Tuning a minibinder against osmotically inducible protein C

The starting design is a 75-residue minibinder that rests its second and third helices, and the loop between them, against a helical face of osmotically inducible protein C from Weeksellaceae.

Starting design: NNEDEFEELADELLAILREKNPELAEIMEEIFEDFLEDEEGESIEEVRSDFAFFFELDYGYYDKEAIEEVLKVVQ

Target: MSDINVTSTSTGKNYISNIKAGKHEFIVDEPIDKGGLDTAAKPSELLGAALASCTSITLQMYMNHKEFPYKKVEVDVNFDMITTQPIVFLRHVIIEGDFDEKQQTRLLKVANSCPVHKVVEKGHEVKTTIEFI

The predicted pose of the binder on its target:
């Protein structure tokens, strides 16, 4: 009875995999230098996409809730999983709209409040089972 | 806005949470102070509306029954 259900299934072509996220489907792969075919985003990029999109959506939901007019939200996320300890996610947010200083300060706090941000910021347990058939 | 009104709201919400979900109540006790600091200068109506928004956003997947009871009081 999980609220979030995701399955990755190999396709037989290294490393294209079919993803089912809830009722939606897309593919994931790896770059050529990792033995993939570079046909889709790699797993670490999906992590970045989750953070970037959650940030954007949370800001939009808040601005709609407060009836702050805006034209566009753009969120860039950059991080390095190899050379940086601890890993730091660099997030840059651009919001097109007219905001006073109080609204600007509040929107920064809202950006930090997105659920995916809170998950990424903390350590979590991963429990694994394995089955051979 | 009126600190006494905010404290009454917080006490009421915590009482509901302590009965329905004691772990969430403990978490909420810790964050109410920060929330009220962020809402300084807002009317009680705006504080209620913002609380409902952030509470559902951050904790809506913890316990649906407890969340719905809290939202009934806030809204």
């Amino acid at each position: 009875m999980s609220d979030i259900n995701v399955t990755s299934t190999s396709t037989g072509k290294n490393y294209i995999s079919n993803i089912k996220a809830g009722k939606h489907e897309f593919i994931v792969d790896e770059p050529i230098d990792k033995g993939g075919l570079d046909t889709a985003a790699k797993p670490s990029e999906l992590l970045g996409a989750a953070l970037a999109s959650c940030t954007s959506i949370t800001l939009q939901m808040y601005m709609n809730h407060k009836e702050f007019p805006y034209k566009k939200v753009e969120v860039d996320v950059n991080f390095d999983m190899i050379t940086t300890q601890p890993i730091v996610f660099l997030r840059h947010v651009i919001i097109e709209g007219d905001f006073d200083e109080k609204q600007q300060t509040r929107l920064l706090k809202v950006a930090n409040s997105c659920p995916v941000h809170k998950v990424v910021e903390k350590g979590h347990e991963v429990k694994t089972t394995i089955e051979f058939i | 806005n009126n600190e006494d009104e905010f404290e009454e709201l917080a006490d009421e919400l915590l009482a509901i949470l302590r009965e329905k979900n004691p772990e969430l109540a403990e978490i909420m006790e810790e964050i109410f102070e920060d929330f009220l600091e962020d809402e300084e200068g807002e009317s009680i109506e705006e504080v209620r509306s913002d609380f409902a928004f952030f509470f559902e956003l951050d904790y809506g997947y913890y316990d649906k029954e407890a969340i719905e009871e809290v939202l009934k009081v806030v809204q």

On helix 3, the binder's F53 lies against target M61, Y62 and H65, F54 against target Y62, V110 and S113, and L57 against target P115. S49 hydrogen-bonds to target H65. Around them, acidic side chains form salt bridges: D38 with target K109, E39 with target R106, E42 with target K102, D50 with target K66 and R106, and D58 with target K118.

All structures and binding effects here are computed, and none has been measured. Each variant is built from and compared with the template, the best design so far. Residues belong to the binder unless marked as the target's.

1. What does I27V do in helix 2? Prediction: It is harmless, and the template stays. I27 has no steady contact with the target, so shortening it may cost little. The variant cannot be placed reliably, however, which leaves the role of V27 uncertain.

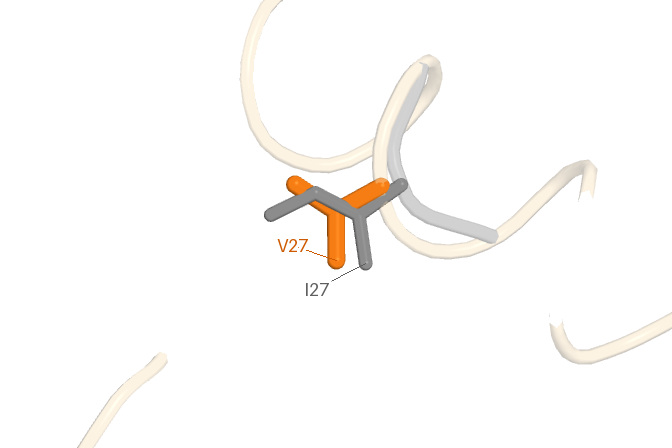
I27V is overlaid on the template's pose, old side chain gray and new orange, with no target residue (blue in other close-ups) near enough to draw. Here and below, any dashes link polar atoms that lie close in one sampled model; some don't hold up in repeat predictions, and the text doesn't count them.

2. How do E39D in the loop and D50Q and D58T in helix 3 fare together? Prediction: The modelled interface improves, and this becomes the template. All three positions give up their salt bridges. D39 only grazes target R106, T58 grazes target P115, and Q50 lies against target Y62 and hydrogen-bonds to it. The binder shifts, bringing I27 against target K118 and E30 into salt bridges with target K118 and K122, while F54 leaves target Y62 and V110. The new involvement of helix 2 may outweigh the losses.

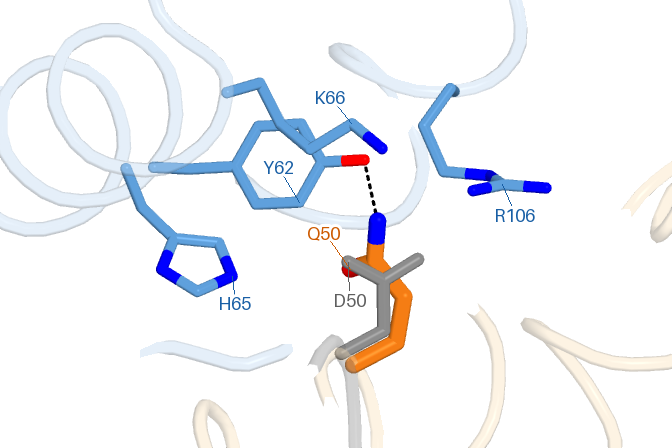
D50Q is shown with target Y62, H65, K66 and R106.

3. What follows from F35E, F53N and G60K? Prediction: The effect is strongly negative, and no reliable binding arrangement emerges. In the template, F35 leans on target R106, F53 covers target M61, Y62 and H65, and G60 skims target D3. Losing the ring at 53 is a plausible cause, but this variant does not separate the mutations.

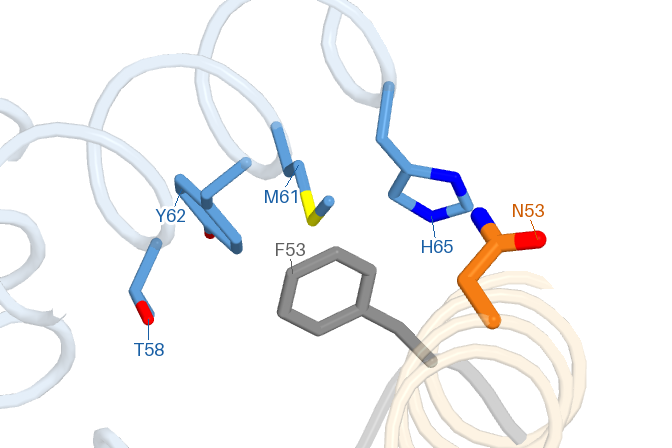
F53N is overlaid on the template's pose beside target T58, M61, Y62 and H65.

4. What about F54L with Y61Q? Prediction: The modelled interface deteriorates sharply, leaving the binder's position unresolved. F54 normally meets target S113, and Y61, in the loop after helix 3, meets target P115. Either ring may supply a broad contact surface that its replacement lacks.

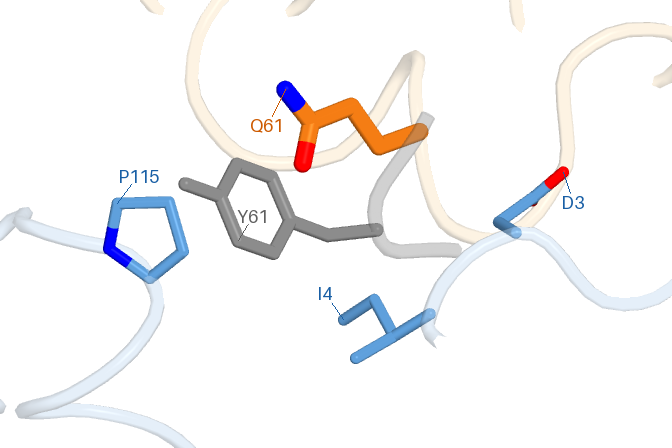
Y61Q is overlaid on the template's pose beside target D3, I4 and P115.

5. How does the design respond to D34R, D38E and F54P? Prediction: The set is very harmful, with no dependable placement. In the template, D34 contacts target K109, D38 pairs with target R106 and K109, and F54 touches target S113. Arginine may be repelled by the lysine, and proline may distort helix 3 as well as removing a ring.

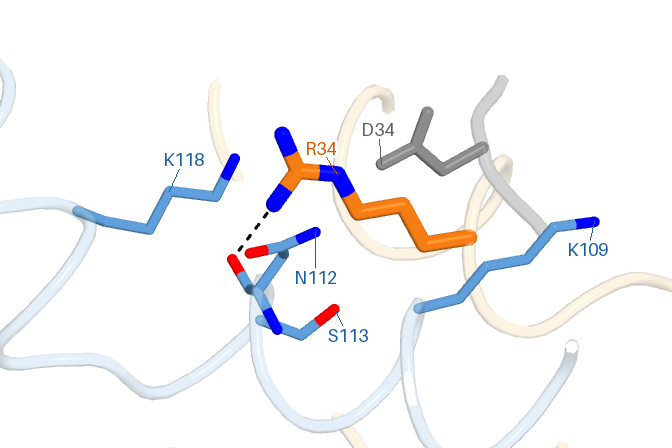
D34R is shown with target K109, N112, S113 and K118.

6. What does F35E do alone? Prediction: The effect is neutral, and F35 is retained. Its contact with target R106 gives way to a glutamate that only brushes target Y62 and R106. F54 regains target Y62, while E30 loses its bridge to target K122 and D34 its backbone hydrogen bond with target K109. The damage in variant 3 therefore probably involves F53N, G60K or both.

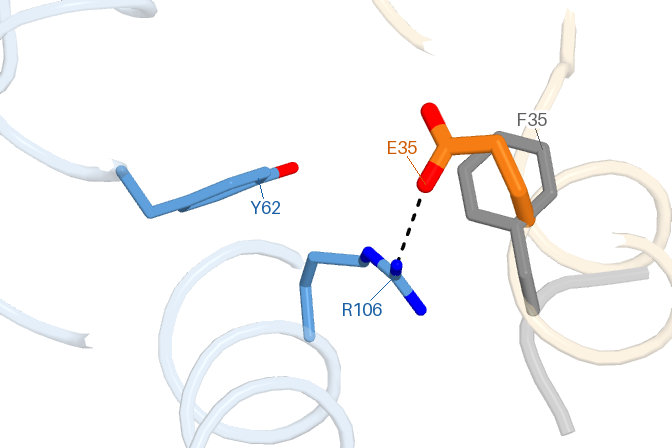
F35E is shown with target Y62 and R106.

7. What happens when Q50D restores the original aspartate? Prediction: The mutation is helpful and joins the template. Glutamine engages target Y62. Aspartate stays against that ring and adds a hydrogen bond to target H65 and salt bridges to target K66 and R106, so a negative charge appears to suit this spot. The gain in variant 2 thus seems to come from E39D, D58T or both.

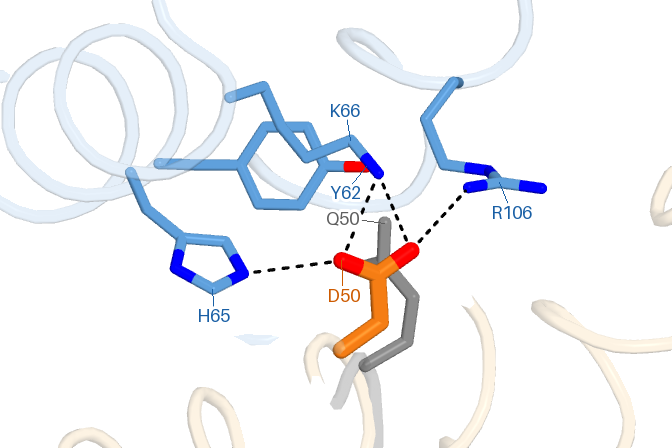
Q50D is shown with target Y62, H65, K66 and R106.

8. What comes of D38T and D39A, where helix 2 meets the loop? Prediction: The effect is positive, and both are carried forward. D38's salt bridges to target R106 and K109 disappear, but T38 nestles against target T105, R106 and K109 and adds a hydrogen bond to that arginine. A39, like D39, makes only faint contact, and D34 now bridges to target K109. Threonine's methyl and hydroxyl groups may fit better than another charge, though neither mutation is tested alone.

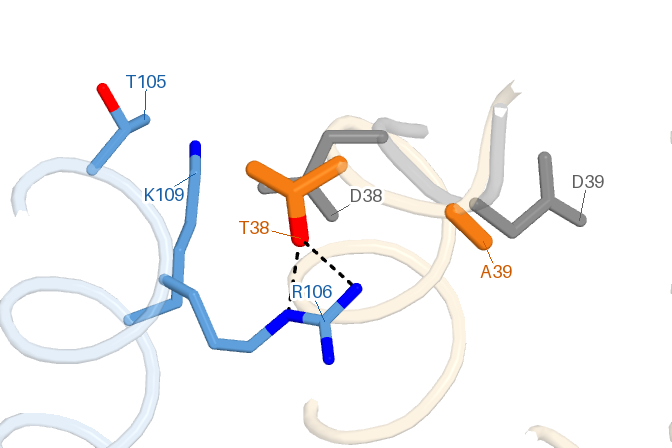
D38T and D39A are shown with target T105, R106 and K109.

9. How do T38D and F53W compare with the template? Prediction: Together they are harmless but bring no gain, so neither is kept. D38 recovers its salt bridges, and W53 covers target M61, Y62 and H65 as phenylalanine does. Meanwhile D34 loses its bridge to target K109, and D50 loses contact with target Y62. A larger ring seems tolerated, although opposing effects could be cancelling.

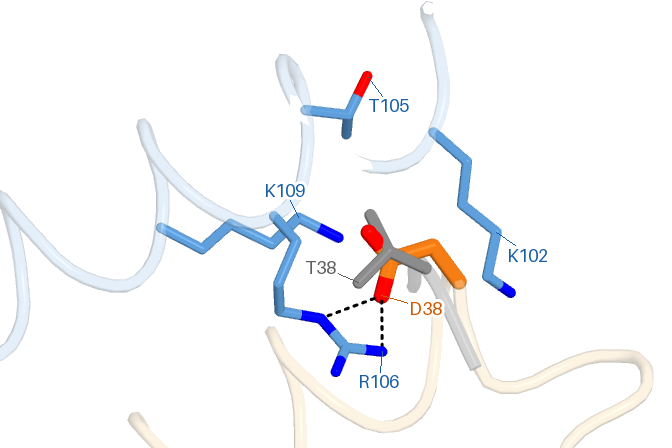
T38D is shown with target K102, T105, R106 and K109.

10. What is the effect of E37K, E40F and E46K? Prediction: It is strongly negative, and the binder cannot be positioned with confidence. In the template, E37 pairs with target K109, E40 has a backbone hydrogen bond with target K102, and E46 just reaches target K66. New lysines facing this positive surface probably turn attraction into repulsion.

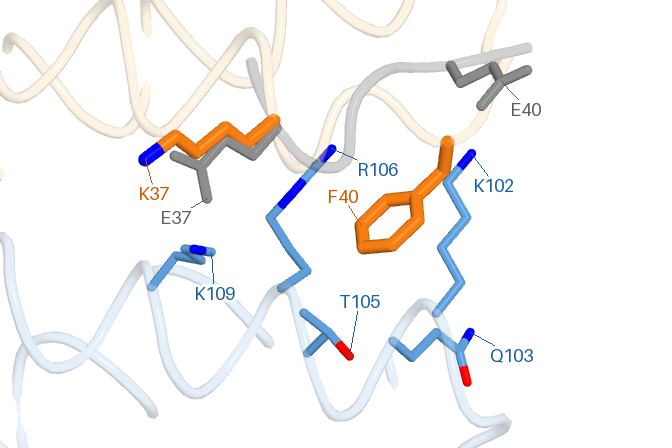
E37K and E40F are overlaid on the template's pose beside target K102, Q103, T105, R106 and K109.

11. What do I31T and F35T do in helix 2? Prediction: The modelled interface deteriorates. I31 fits against target S113 and K118, which the smaller T31 hardly reaches. T35 exchanges the ring's contact with target R106 for a backbone hydrogen bond. Since position 35 tolerates glutamate in an earlier template, lost bulk at 31 is the likelier cause, though unproven.

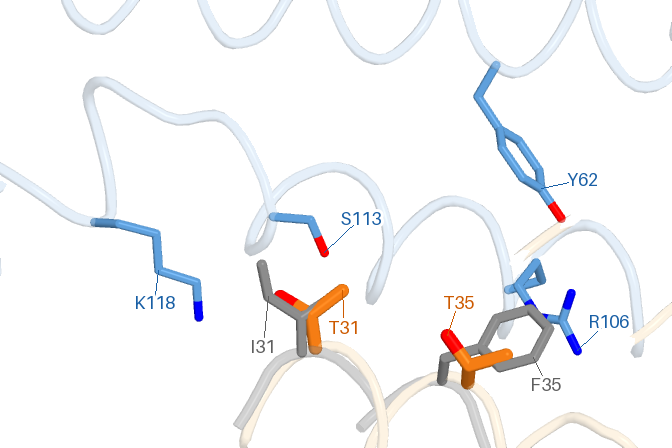
I31T and F35T are shown with target Y62, R106, S113 and K118.

12. How about the loop mutations E40G and G60D? Prediction: Little changes, and the template stands. G40 preserves the backbone hydrogen bond with target K102, which needs no glutamate side chain. Position 60 remains peripheral, brushing target S2 instead of target D3. D34 loses its bridge to target K109 without evident cost.

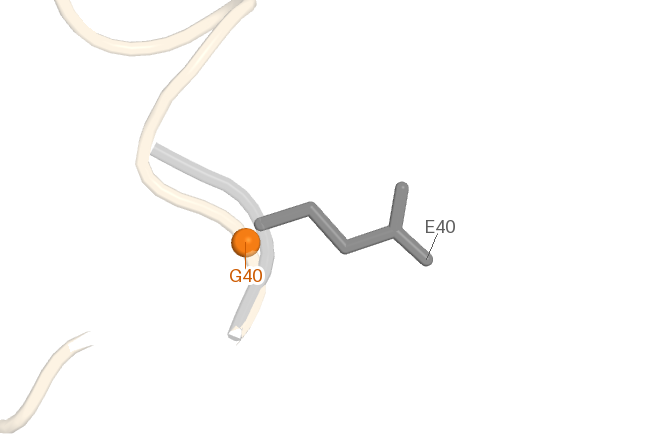
E40G is shown with no target residue near enough to draw.

13. What results from pairing I27V with E30D? Prediction: The pair is helpful and enters the template. V27 keeps the contact with target K118. The shorter D30 loses the bridges to target K118 and K122 and remains near the like-charged target E121, and D34's bridge to target K109 also goes. In exchange, E26 pairs with target K122 and Y61 reaches target V116. These mixed changes do not clearly explain the gain.

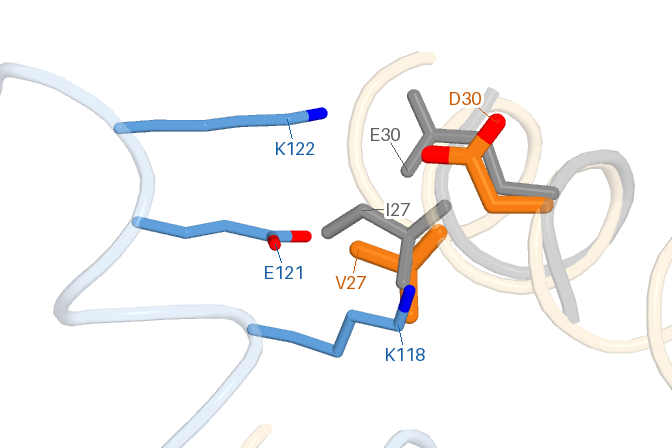
E30D and I27V are shown with target K118, E121 and K122.

14. Where do E37D and Y61L lead? Prediction: Their effect is negative. D37 keeps the salt bridge to target K109 but no longer lies closely against it. L61 holds target P115 while trading target V116 for target I4. The longer acid, the aromatic ring or both may give a closer fit.

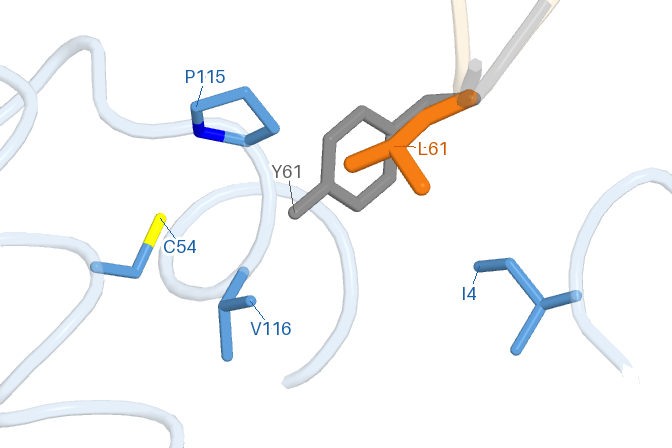
Y61L is shown with target I4, C54, P115 and V116.

15. What happens with E40L and E42S in the loop? Prediction: The combination is harmful. L40 retains the backbone hydrogen bond with target K102, but S42 loses glutamate's salt bridges to target K102 and R106, and D50 sits less closely on target Y62. The missing charge at 42 is the likeliest explanation.

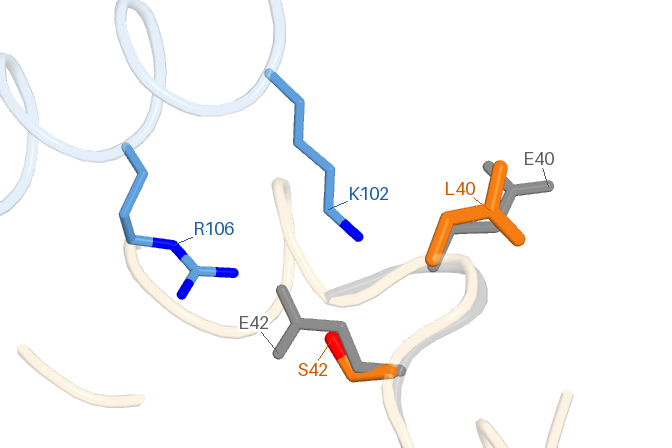
E42S and E40L are shown with target K102 and R106.

16. And E42K by itself? Prediction: The modelled interface deteriorates severely, with no trustworthy placement. Lysine puts a positive charge where glutamate pairs with target K102 and R106, so repulsion probably compounds the loss of those bridges.

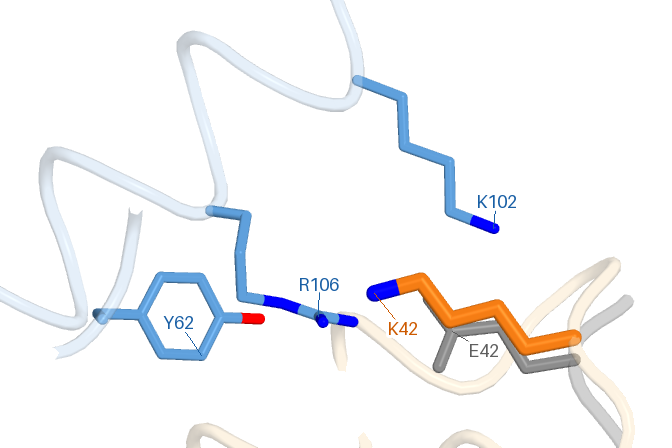
E42K is overlaid on the template's pose beside target Y62, K102 and R106.

17. What do E40D and F53H bring? Prediction: They are very harmful. Yet D40 keeps the backbone hydrogen bond, and H53 still meets target M61, Y62 and H65. Elsewhere, E42 loses its bridge to target K102, and target Y62 exchanges contact with D50 for F54. The contacts only partly explain so large a drop. Histidine may be too polar for this patch.

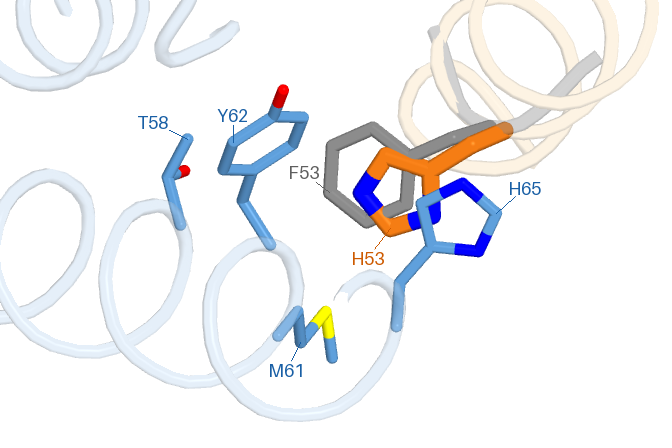
F53H is shown with target T58, M61, Y62 and H65.

18. How does E26Q with F53N fare? Prediction: The effect is strongly negative, and the binding arrangement becomes uncertain. The mutations remove the charge that pairs with target K122 and the ring that covers target M61, Y62 and H65. The parallel with variants 3 and 17 points to position 53, although it never changes alone.

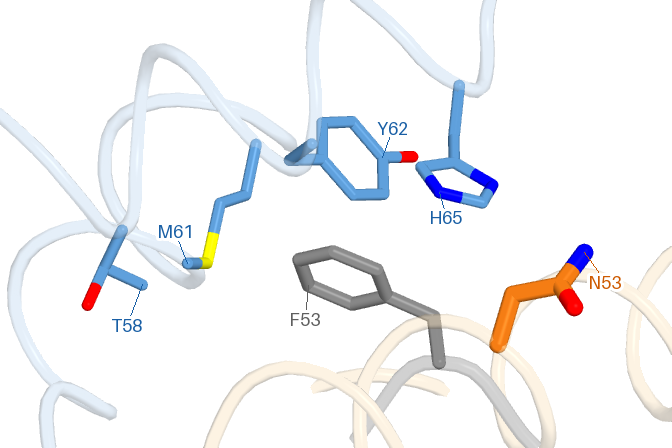
F53N is shown with target T58, M61, Y62 and H65.

The best design overall is variant 13, which differs from the start by I27V, E30D, D38T, E39A and D58T. It is predicted to be far better than the starting design, and its interface is modelled with confidence.

Final design: NNEDEFEELADELLAILREKNPELAEVMEDIFEDFLETAEGESIEEVRSDFAFFFELTYGYYDKEAIEEVLKVVQ

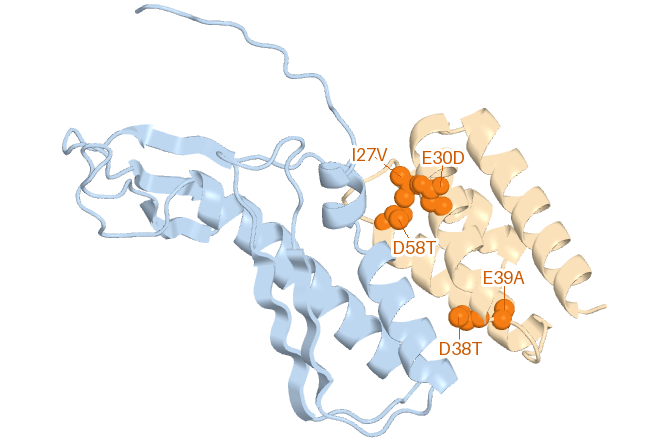
The final complex shows the target in pale blue and the binder in pale orange, with side chains that differ from the start as orange spheres.

The predictions favor a binder with a nonpolar center and well-placed acids around it. Position 53 appears to need a large hydrophobic ring over target M61, Y62 and H65. F54, L57 and Y61 extend that surface across target V110, S113, P115 and V116, supported by aliphatic V27 and I31 near target K118. The best-supported charges are E42, facing target K102 and R106, and D50, facing target K66 and R106. E26 and E37 add bridges to target K122 and K109.

Not every acid is needed: the favored design has threonine at 38 and 58 and alanine at 39, and position 40 makes its contact through a backbone hydrogen bond. The predictions argue against positive side chains facing the target's lysines and arginine. With less certainty, because those mutations come in combination, they also disfavor smaller polar residues at 31, 42 and 53 and the loss of the rings at 54 and 61.